Editing a nanobody against a bacterial ABM domain protein

The starting design is a nanobody that lays all three of its CDR loops across helices and strands of the target, a bacterial ABM domain-containing protein.

Target: MNKGTITEIVEFNIMPGISDEEFIEIVNSLEEGFHKKQKGFIDTELVKGKDRQWIMIQHWESRDSVKESSRLLMREEITNDFRDMIDPKSVRMLILDKIKTWNK

Starting nanobody: QVQLQESGGGLVQAGGSLRLSCAASGNIEDFYYVGWYRQAPGKEREFVAGIVFGRTYYADSVKGRFTISRDNAKNTVYLQMNSLKPEDTAVYYCAATDFYDTDTYWGQGTQVTVSS

A model of the two together, with the target as the first chain:
Amino acid sequence: MNKGTITEIVEFNIMPGISDEEFIEIVNSLEEGFHKKQKGFIDTELVKGKDRQWIMIQHWESRDSVKESSRLLMREEITNDFRDMIDPKSVRMLILDKIKTWNK
Amino acid sequence: QVQLQESGGGLVQAGGSLRLSCAASGNIEDFYYVGWYRQAPGKEREFVAGIVFGRTYYADSVKGRFTISRDNAKNTVYLQMNSLKPEDTAVYYCAATDFYDTDTYWGQGTQVTVSS
Repeated sequence: MNKGTITEIVEFNIMPGISDEEFIEIVNSLEEGFHKKQKGFIDTELVKGKDRQWIMIQHWESRDSVKESSRLLMREEITNDFRDMIDPKSVRMLILDKIKTWNK
Repeated sequence: QVQLQESGGGLVQAGGSLRLSCAASGNIEDFYYVGWYRQAPGKEREFVAGIVFGRTYYADSVKGRFTISRDNAKNTVYLQMNSLKPEDTAVYYCAATDFYDTDTYWGQGTQVTVSS
């Protein structure tokens, strides 16, 4: 039942000198202007770690949706501000099959 | 099953230029990372240049002299190397990390030799 559902985890550091508020506003723009419009996009959870570490946890209907979205993110002008805030050396990405969810 | 093949290496005088190519058997748009590394004899493999999410970045030692680029239609990644120094002598490797398998793929390398 869940074989088509994909969890995308992207871990990165933001560039020095960017406040949390500044970054959250750019992610808000990215989510409303880019991800929300991608075929197969479900949702994004943005979480913060220590120092400049952030993680985006995203859910998609298929691996093809993730692939196409990632290709567009690399070149679409609306994603430029987001991409400029990310330390490229810090990026790690996982694409995982969702197996099961337990809810309270 | 992606294969990467480097080409364009050779012998060049200090101050000269070379352009390396990395041809991919798969679609390079399937990779969130593509880049170049190098390894000199007796040293560890070191990062040279990379593209992540369409943004380029460079090792400090090559910044301003080397330019990485990609041509998605030709399925190829390039490294333009200008103002070459003897210290740039190494085997240069192309690398790519895809979205689906979290695997890093490596080419077989191409030798660059910069004579003084």

All structures and binding effects here come from computer modelling, and none is measured. Numbering runs sequentially along each chain, without an antibody scheme. Target residues are labelled as such, and all others belong to the nanobody.

In CDR1, E29 and D30 form salt bridges with target R71 and K67, while Y32 rests on target M93. In CDR2, V52, F53 and Y57 cover the stretch around target P88 and V91, and R55 pairs with target D84 despite the like charge of target R83 nearby. CDR3 brings F99, Y100 and T102 to the surface. This design begins as the current lead, which each mutant is built from and compared with.

1. Q: Y32 touches target M93, G54 grazes target M74 and R83, and Y100 lies along target R63 and K67, with a backbone hydrogen bond to the former. What do Y32F, G54A and Y100F do? A: Predicted affinity decreases, and no reliable pose emerges. Two lost hydroxyls or an added methyl could be responsible, but their effects cannot be separated.

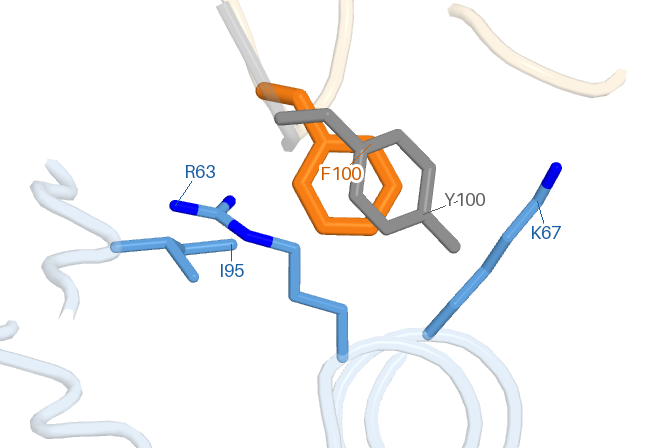
Y100F beside target R63, K67 and I95, with the old side chain gray, the new one orange and target residues blue. Dashes in these pictures mark polar contacts in a single prediction; the text counts only contacts that most of the models share.

2. Q: Y57 rests against target P88 and K89. What if Y57F is combined with G54F and Y100W, at the two sites just described? A: The mutant is predicted to weaken binding, and its placement is uncertain. Replacing glycine with a whole ring is the most drastic change and may crowd CDR2.

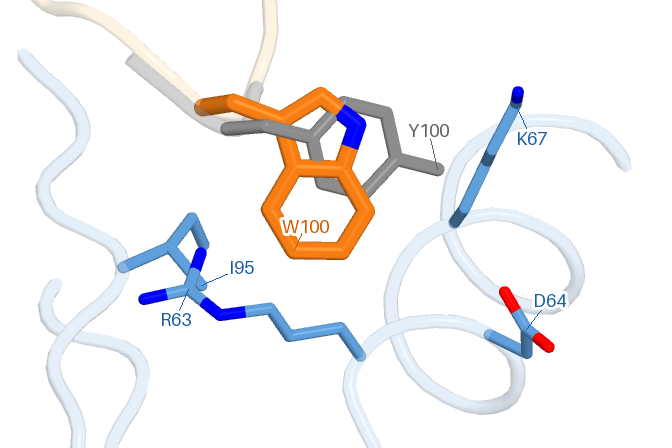
Y100W near target R63, D64, K67 and I95.

3. Q: F53 contacts target V10 and V91 and has a backbone hydrogen bond to target R83. How does F53W fare alongside Y57T and Y100W? A: Predicted affinity stays about level, so the current lead stands. W53 additionally reaches target L73, F82 and I86, T57 keeps only target K89, and W100 meets target R63 and I95. Extra hydrophobic burial may offset the contacts given up.

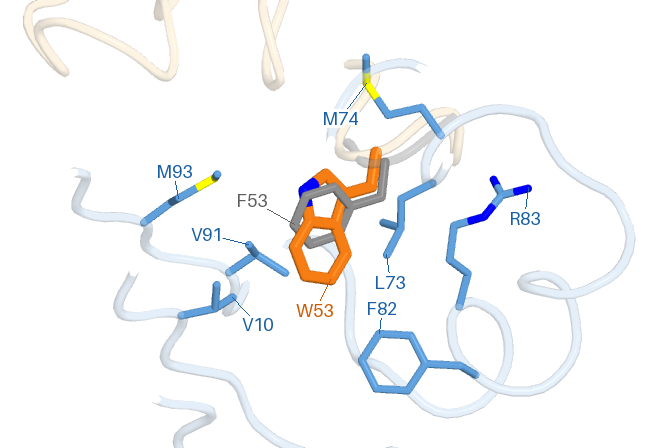
F53W among target V10, L73, F82, R83 and V91.

4. Q: Can flexible chains replace the rings that touch target M93 and target R63 and K67, through Y32M and Y100Q? A: Binding is predicted to weaken, with no dependable pose. Flat, rigid rings may cover these long target side chains better.

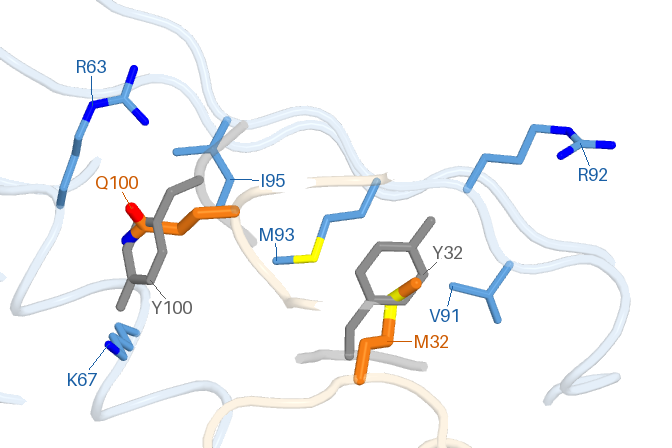
Y100Q and Y32M with target R63, K67, R92, M93 and I95.

5. Q: F31 and G54 both brush target M74, and T102 leans on target L94. What follows from F31M, G54R and T102I? A: Predicted affinity falls, and the model cannot settle on a complex. One possible cause is that R54 brings bulk and positive charge close to target R75 and R83.

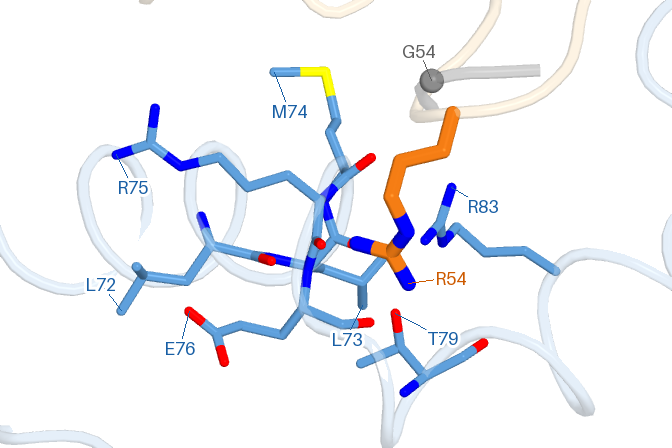
G54R, overlaid on the earlier design's pose, near target M74, R75 and R83.

6. Q: F99 sits against target S70 and M93, while G54 makes only glancing contact. What happens when G54V and F99W enlarge both? A: This pair is predicted to weaken binding and yields no trustworthy pose. Every replacement of G54 has accompanied a decline, suggesting a need for glycine's small size or backbone freedom, though none is tested alone.

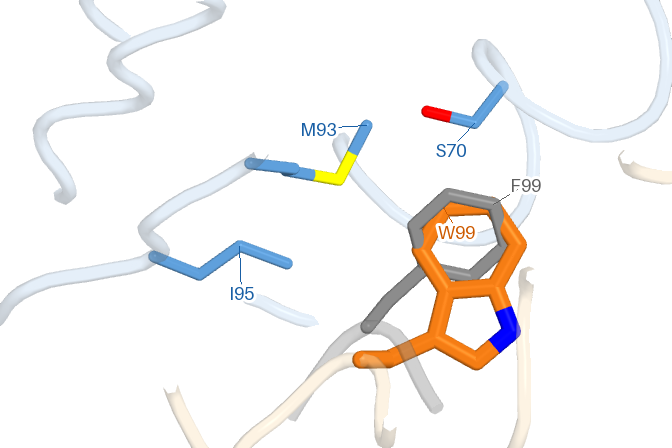
F99W beside target S70, M93 and I95.

7. Q: F31, Y32 and T102 lie by target M74, M93 and L94, respectively. What comes of F31L, Y32E and T102S? A: Predicted affinity decreases, and the docking is unresolved. A carboxylate is probably a poor substitute for a ring against methionine, although the other edits may contribute.

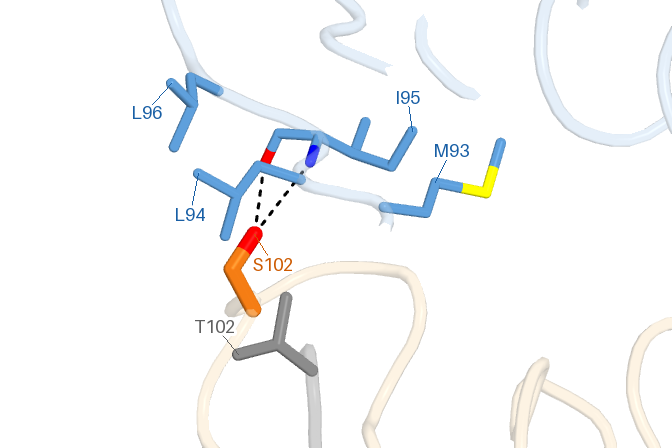
T102S near target M93, L94, I95 and L96.

8. Q: F53 touches target V10 and V91, T102 touches target L94, and T97 and D101 have no lasting partners. What do F53L, T97K, D101Q and T102P do together? A: Predicted affinity increases, and all four edits enter the current lead. L53 keeps target V91 and the hydrogen bond to target R83, while the other new residues make no steady contact. The gains lie elsewhere: Y32 reaches target R92, and F99 meets target I95 and forms a backbone-to-backbone hydrogen bond with it. D30 loses packing against target K67, and Y100 its backbone bond to target R63. A reshaped CDR3 may fit the target strand better, but no single edit can take the credit.

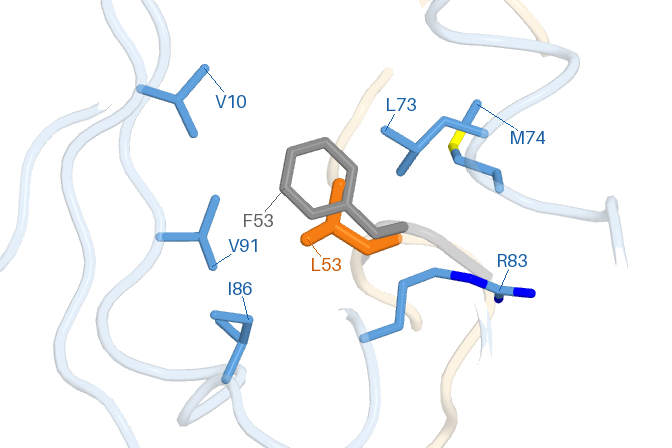
F53L among target V10, L73, M74, R83 and V91.

9. Q: D30 now skims target K67, Y100 hydrogen-bonds to that lysine and touches target R63, and V52 nestles against target P88 and V91. What about D30G, V52I and Y100F? A: The mutant is predicted to bind more weakly and has no clear pose. Removing both a carboxylate and a hydroxyl may leave target K67 short of partners.

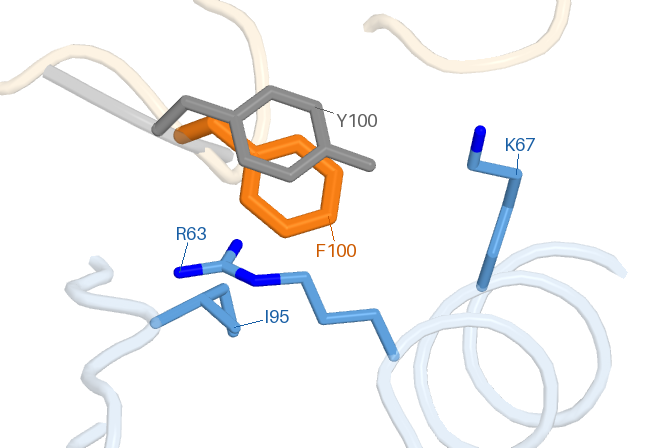
Y100F with target R63, K67 and I95.

10. Q: E29 is now only in light contact with target R71. What does E29H do alone? A: Predicted affinity drops, and the pose becomes uncertain. So faint a contact does not explain this, though the negative charge may help at a distance on this basic surface.

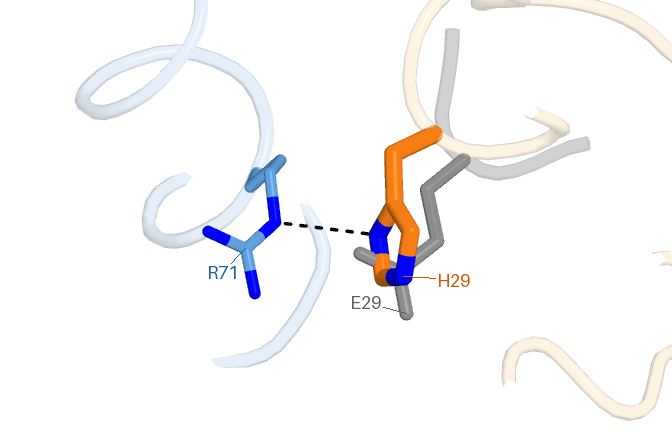
E29H beside target R71.

11. Q: Y57 still rests against target P88 and K89. What is the effect of Y57F by itself? A: It is predicted to strengthen binding and joins the current lead. F57 keeps both partners, while L53 slips off target V91. Proline and the hydrocarbon stem of lysine may suit a less polar ring. This edit's presence in mutant 2 shows how a combination can hide a useful change.

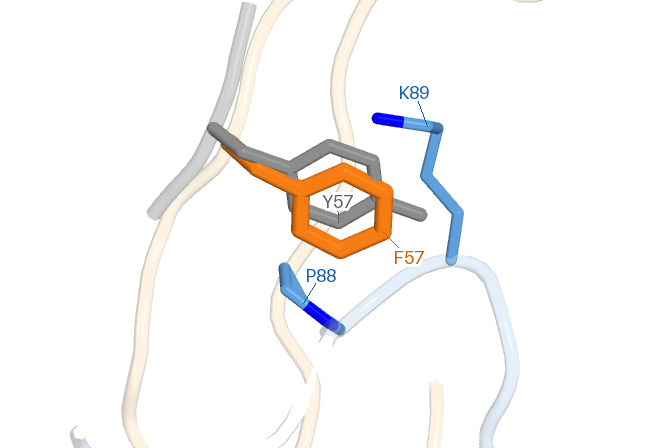
Y57F against target P88 and K89.

12. Q: Y32 now spans target V91, R92 and M93, hydrogen-bonding to the backbone of the last, and V52 contacts target P88 and V91. How do Y32T and V52L fare? A: Predicted affinity decreases sharply, with no credible pose. Threonine is probably too short to reproduce tyrosine's coverage and hydrogen bond, though this pair alone cannot assign blame.

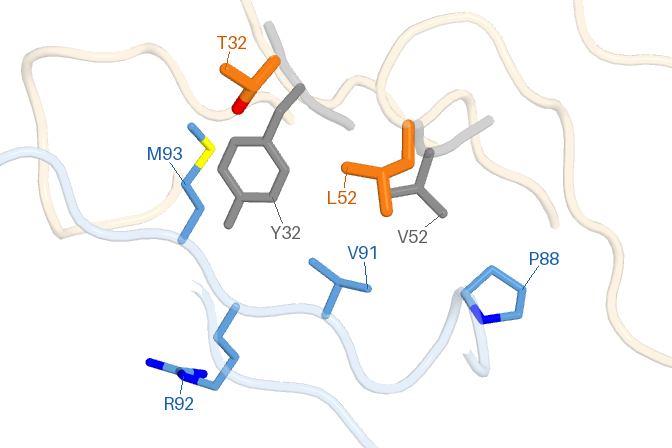
V52L and Y32T near target P88, V91, R92 and M93.

13. Q: Y32 and F99 flank target M93, which D98 grazes. F99 also holds target S70 and I95, and P102 skirts target R92 and L94. What follows from Y32D, D98N, F99V and P102R? A: Binding is predicted to weaken greatly, and no definite complex forms in the model. Stripping two rings from the strand is a likely cause, and R102 may also repel target R92.

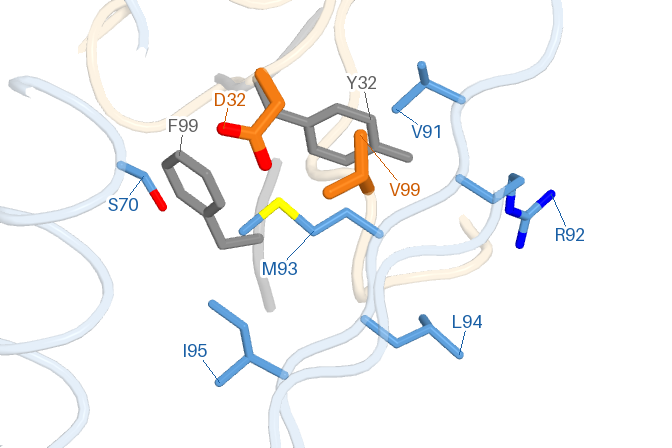
F99V and Y32D, superimposed on the earlier design's pose, with target S70, R92, M93 and I95.

14. Q: L53 lies against target R83 and makes a backbone hydrogen bond to it. What does a negative charge, L53D, do here? A: Predicted affinity plunges, leaving no reliable pose. Despite the arginine, the surroundings are largely hydrophobic. Phenylalanine, tryptophan and leucine all find a place here, whereas aspartate probably pays heavily for shedding its water.

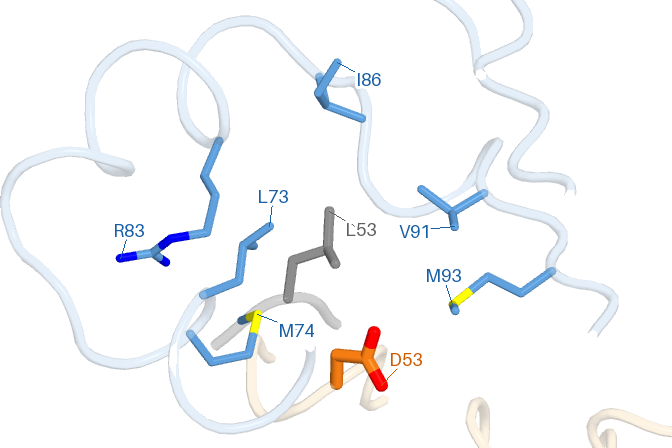
L53D among target L73, M74, R83, I86 and V91.

15. Q: T104, in CDR3, has no regular contact with the target. Does T104I matter? A: Predicted affinity is essentially unchanged, and the edit is not kept. I104 also finds no partner, so its added hydrophobic surface apparently goes unused.

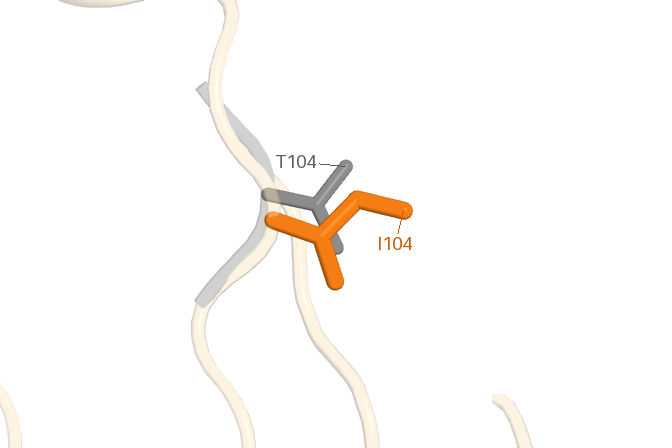
T104I, with no target residue close enough to be drawn.

16. Q: F57 covers target P88 and K89. What happens with F57L? A: This edit is predicted to weaken binding severely. L57 keeps target P88 but loses target K89, while L53 regains target V91. The ring's breadth may matter in this design, although threonine was tolerated in mutant 3, where two new tryptophans could have compensated.

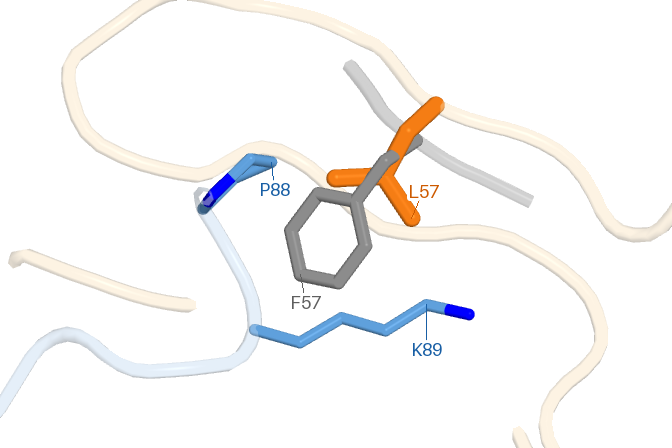
F57L next to target P88 and K89.

17. Q: V52 touches target P88 and V91, and T104 remains free. What do V52L and T104I do as a pair? A: Predicted affinity rises, and the current lead takes both edits. The pose shifts: L52 adds target M74, L53 meets target S70 and M74, framework F47 reaches target K89, and I104 brushes target R92. Lost are D30's salt bridge, Y32's contact with target V91 and L53's hydrogen bond to target R83. Since T104I alone was neutral, leucine's longer reach probably drives the gain, which also points to Y32T as the problem in mutant 12.

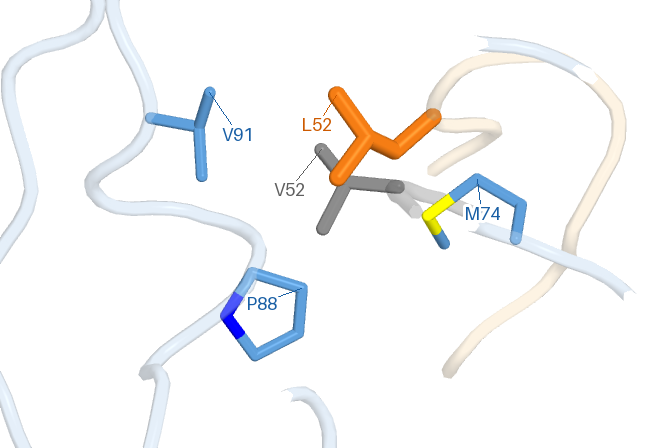
V52L with target M74, P88 and V91.

18. Q: R55 now lies on target M74 and hydrogen-bonds to its backbone, K97 bonds to the backbone of target K89 and V91, and Y100 lightly touches target R63, K67 and L94. What do R55H, K97P and Y100W do? A: Predicted affinity decreases steeply, and the placement is doubtful. Histidine lacks arginine's reach and proline cannot donate hydrogen bonds. Those bonds may outweigh any repulsion from nearby target R83 and R92.

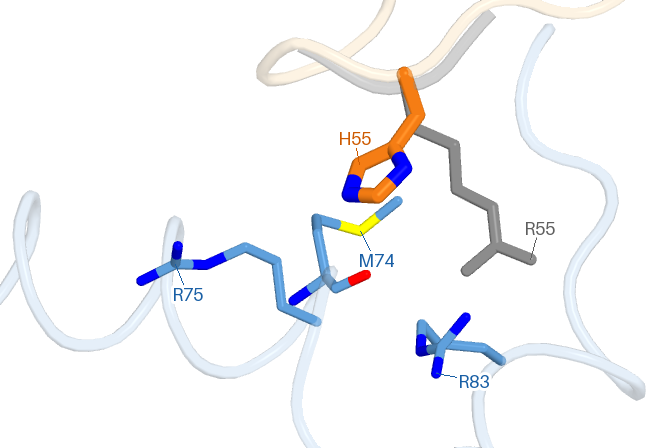
R55H, laid onto the earlier design's pose, near target M74, R75 and R83.

19. Q: Y33, in CDR1, just reaches target K89, V34 has no stable contact, and D98 grazes target M93. What is the effect of Y33F, V34M and D98E? A: The trio is predicted to strengthen binding and is carried into the current lead. F33 and M34 have no steady partners, and E98 still only grazes target M93. However, Y100 now settles against target R63 and I95 and hydrogen-bonds to target K67. The edits may act indirectly by repositioning CDR3, but their shares are unknown.

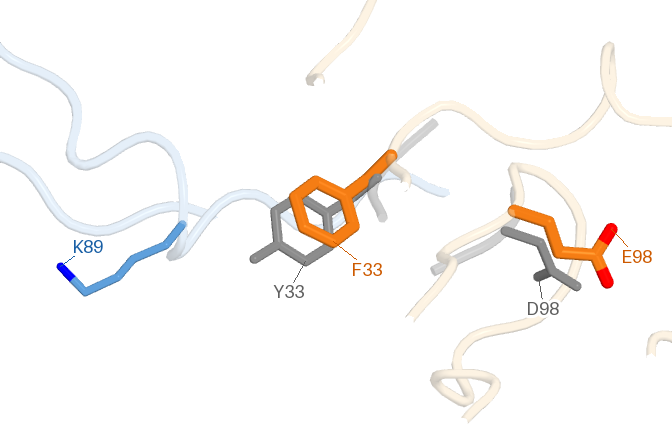
D98E and Y33F, with target K89.

Mutant 19 is the best design overall, with a confidently modelled interface and far higher predicted affinity than the start. It carries Y33F, V34M, V52L, F53L, Y57F, T97K, D98E, D101Q, T102P and T104I.

Final nanobody: QVQLQESGGGLVQAGGSLRLSCAASGNIEDFYFMGWYRQAPGKEREFVAGILLGRTFYADSVKGRFTISRDNAKNTVYLQMNSLKPEDTAVYYCAAKEFYQPDIYWGQGTQVTVSS

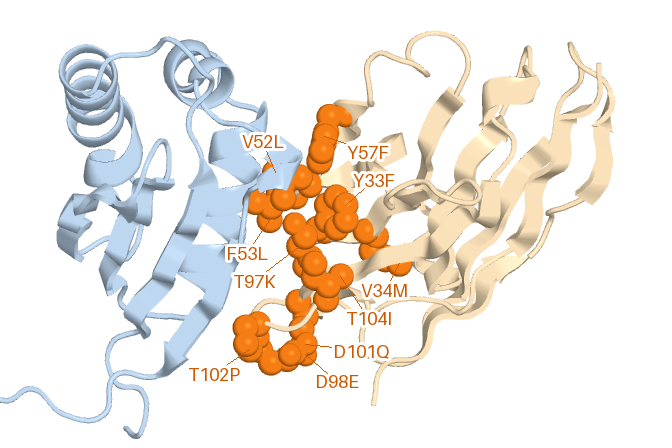
The whole final complex, with the target pale blue, the binder pale orange and side chains that differ from the start as orange spheres.

What does this target want? Along its strand, the predictions favor aromatic residues: Y32 against target R92 and M93, with a hydrogen bond to the backbone, and F99 against target M93 and I95, pairing backbones with the latter. Around target M74, P88 and V91 they favor hydrophobic side chains, namely leucines at 52 and 53 and phenylalanine at 57, with framework F47 beside target K89.

At the basic edge they favor acids or hydrogen-bond acceptors, with D30 and Y100 serving target K67 and E29 retained. Long donors at R55 and K97 reach the target's backbone, and position 54 appears best left as glycine, though those preferences rest on combined edits. The changes to avoid are a charge at 53, histidine at 29, leucine at 57 and, less directly tested, replacing Y32 or F99.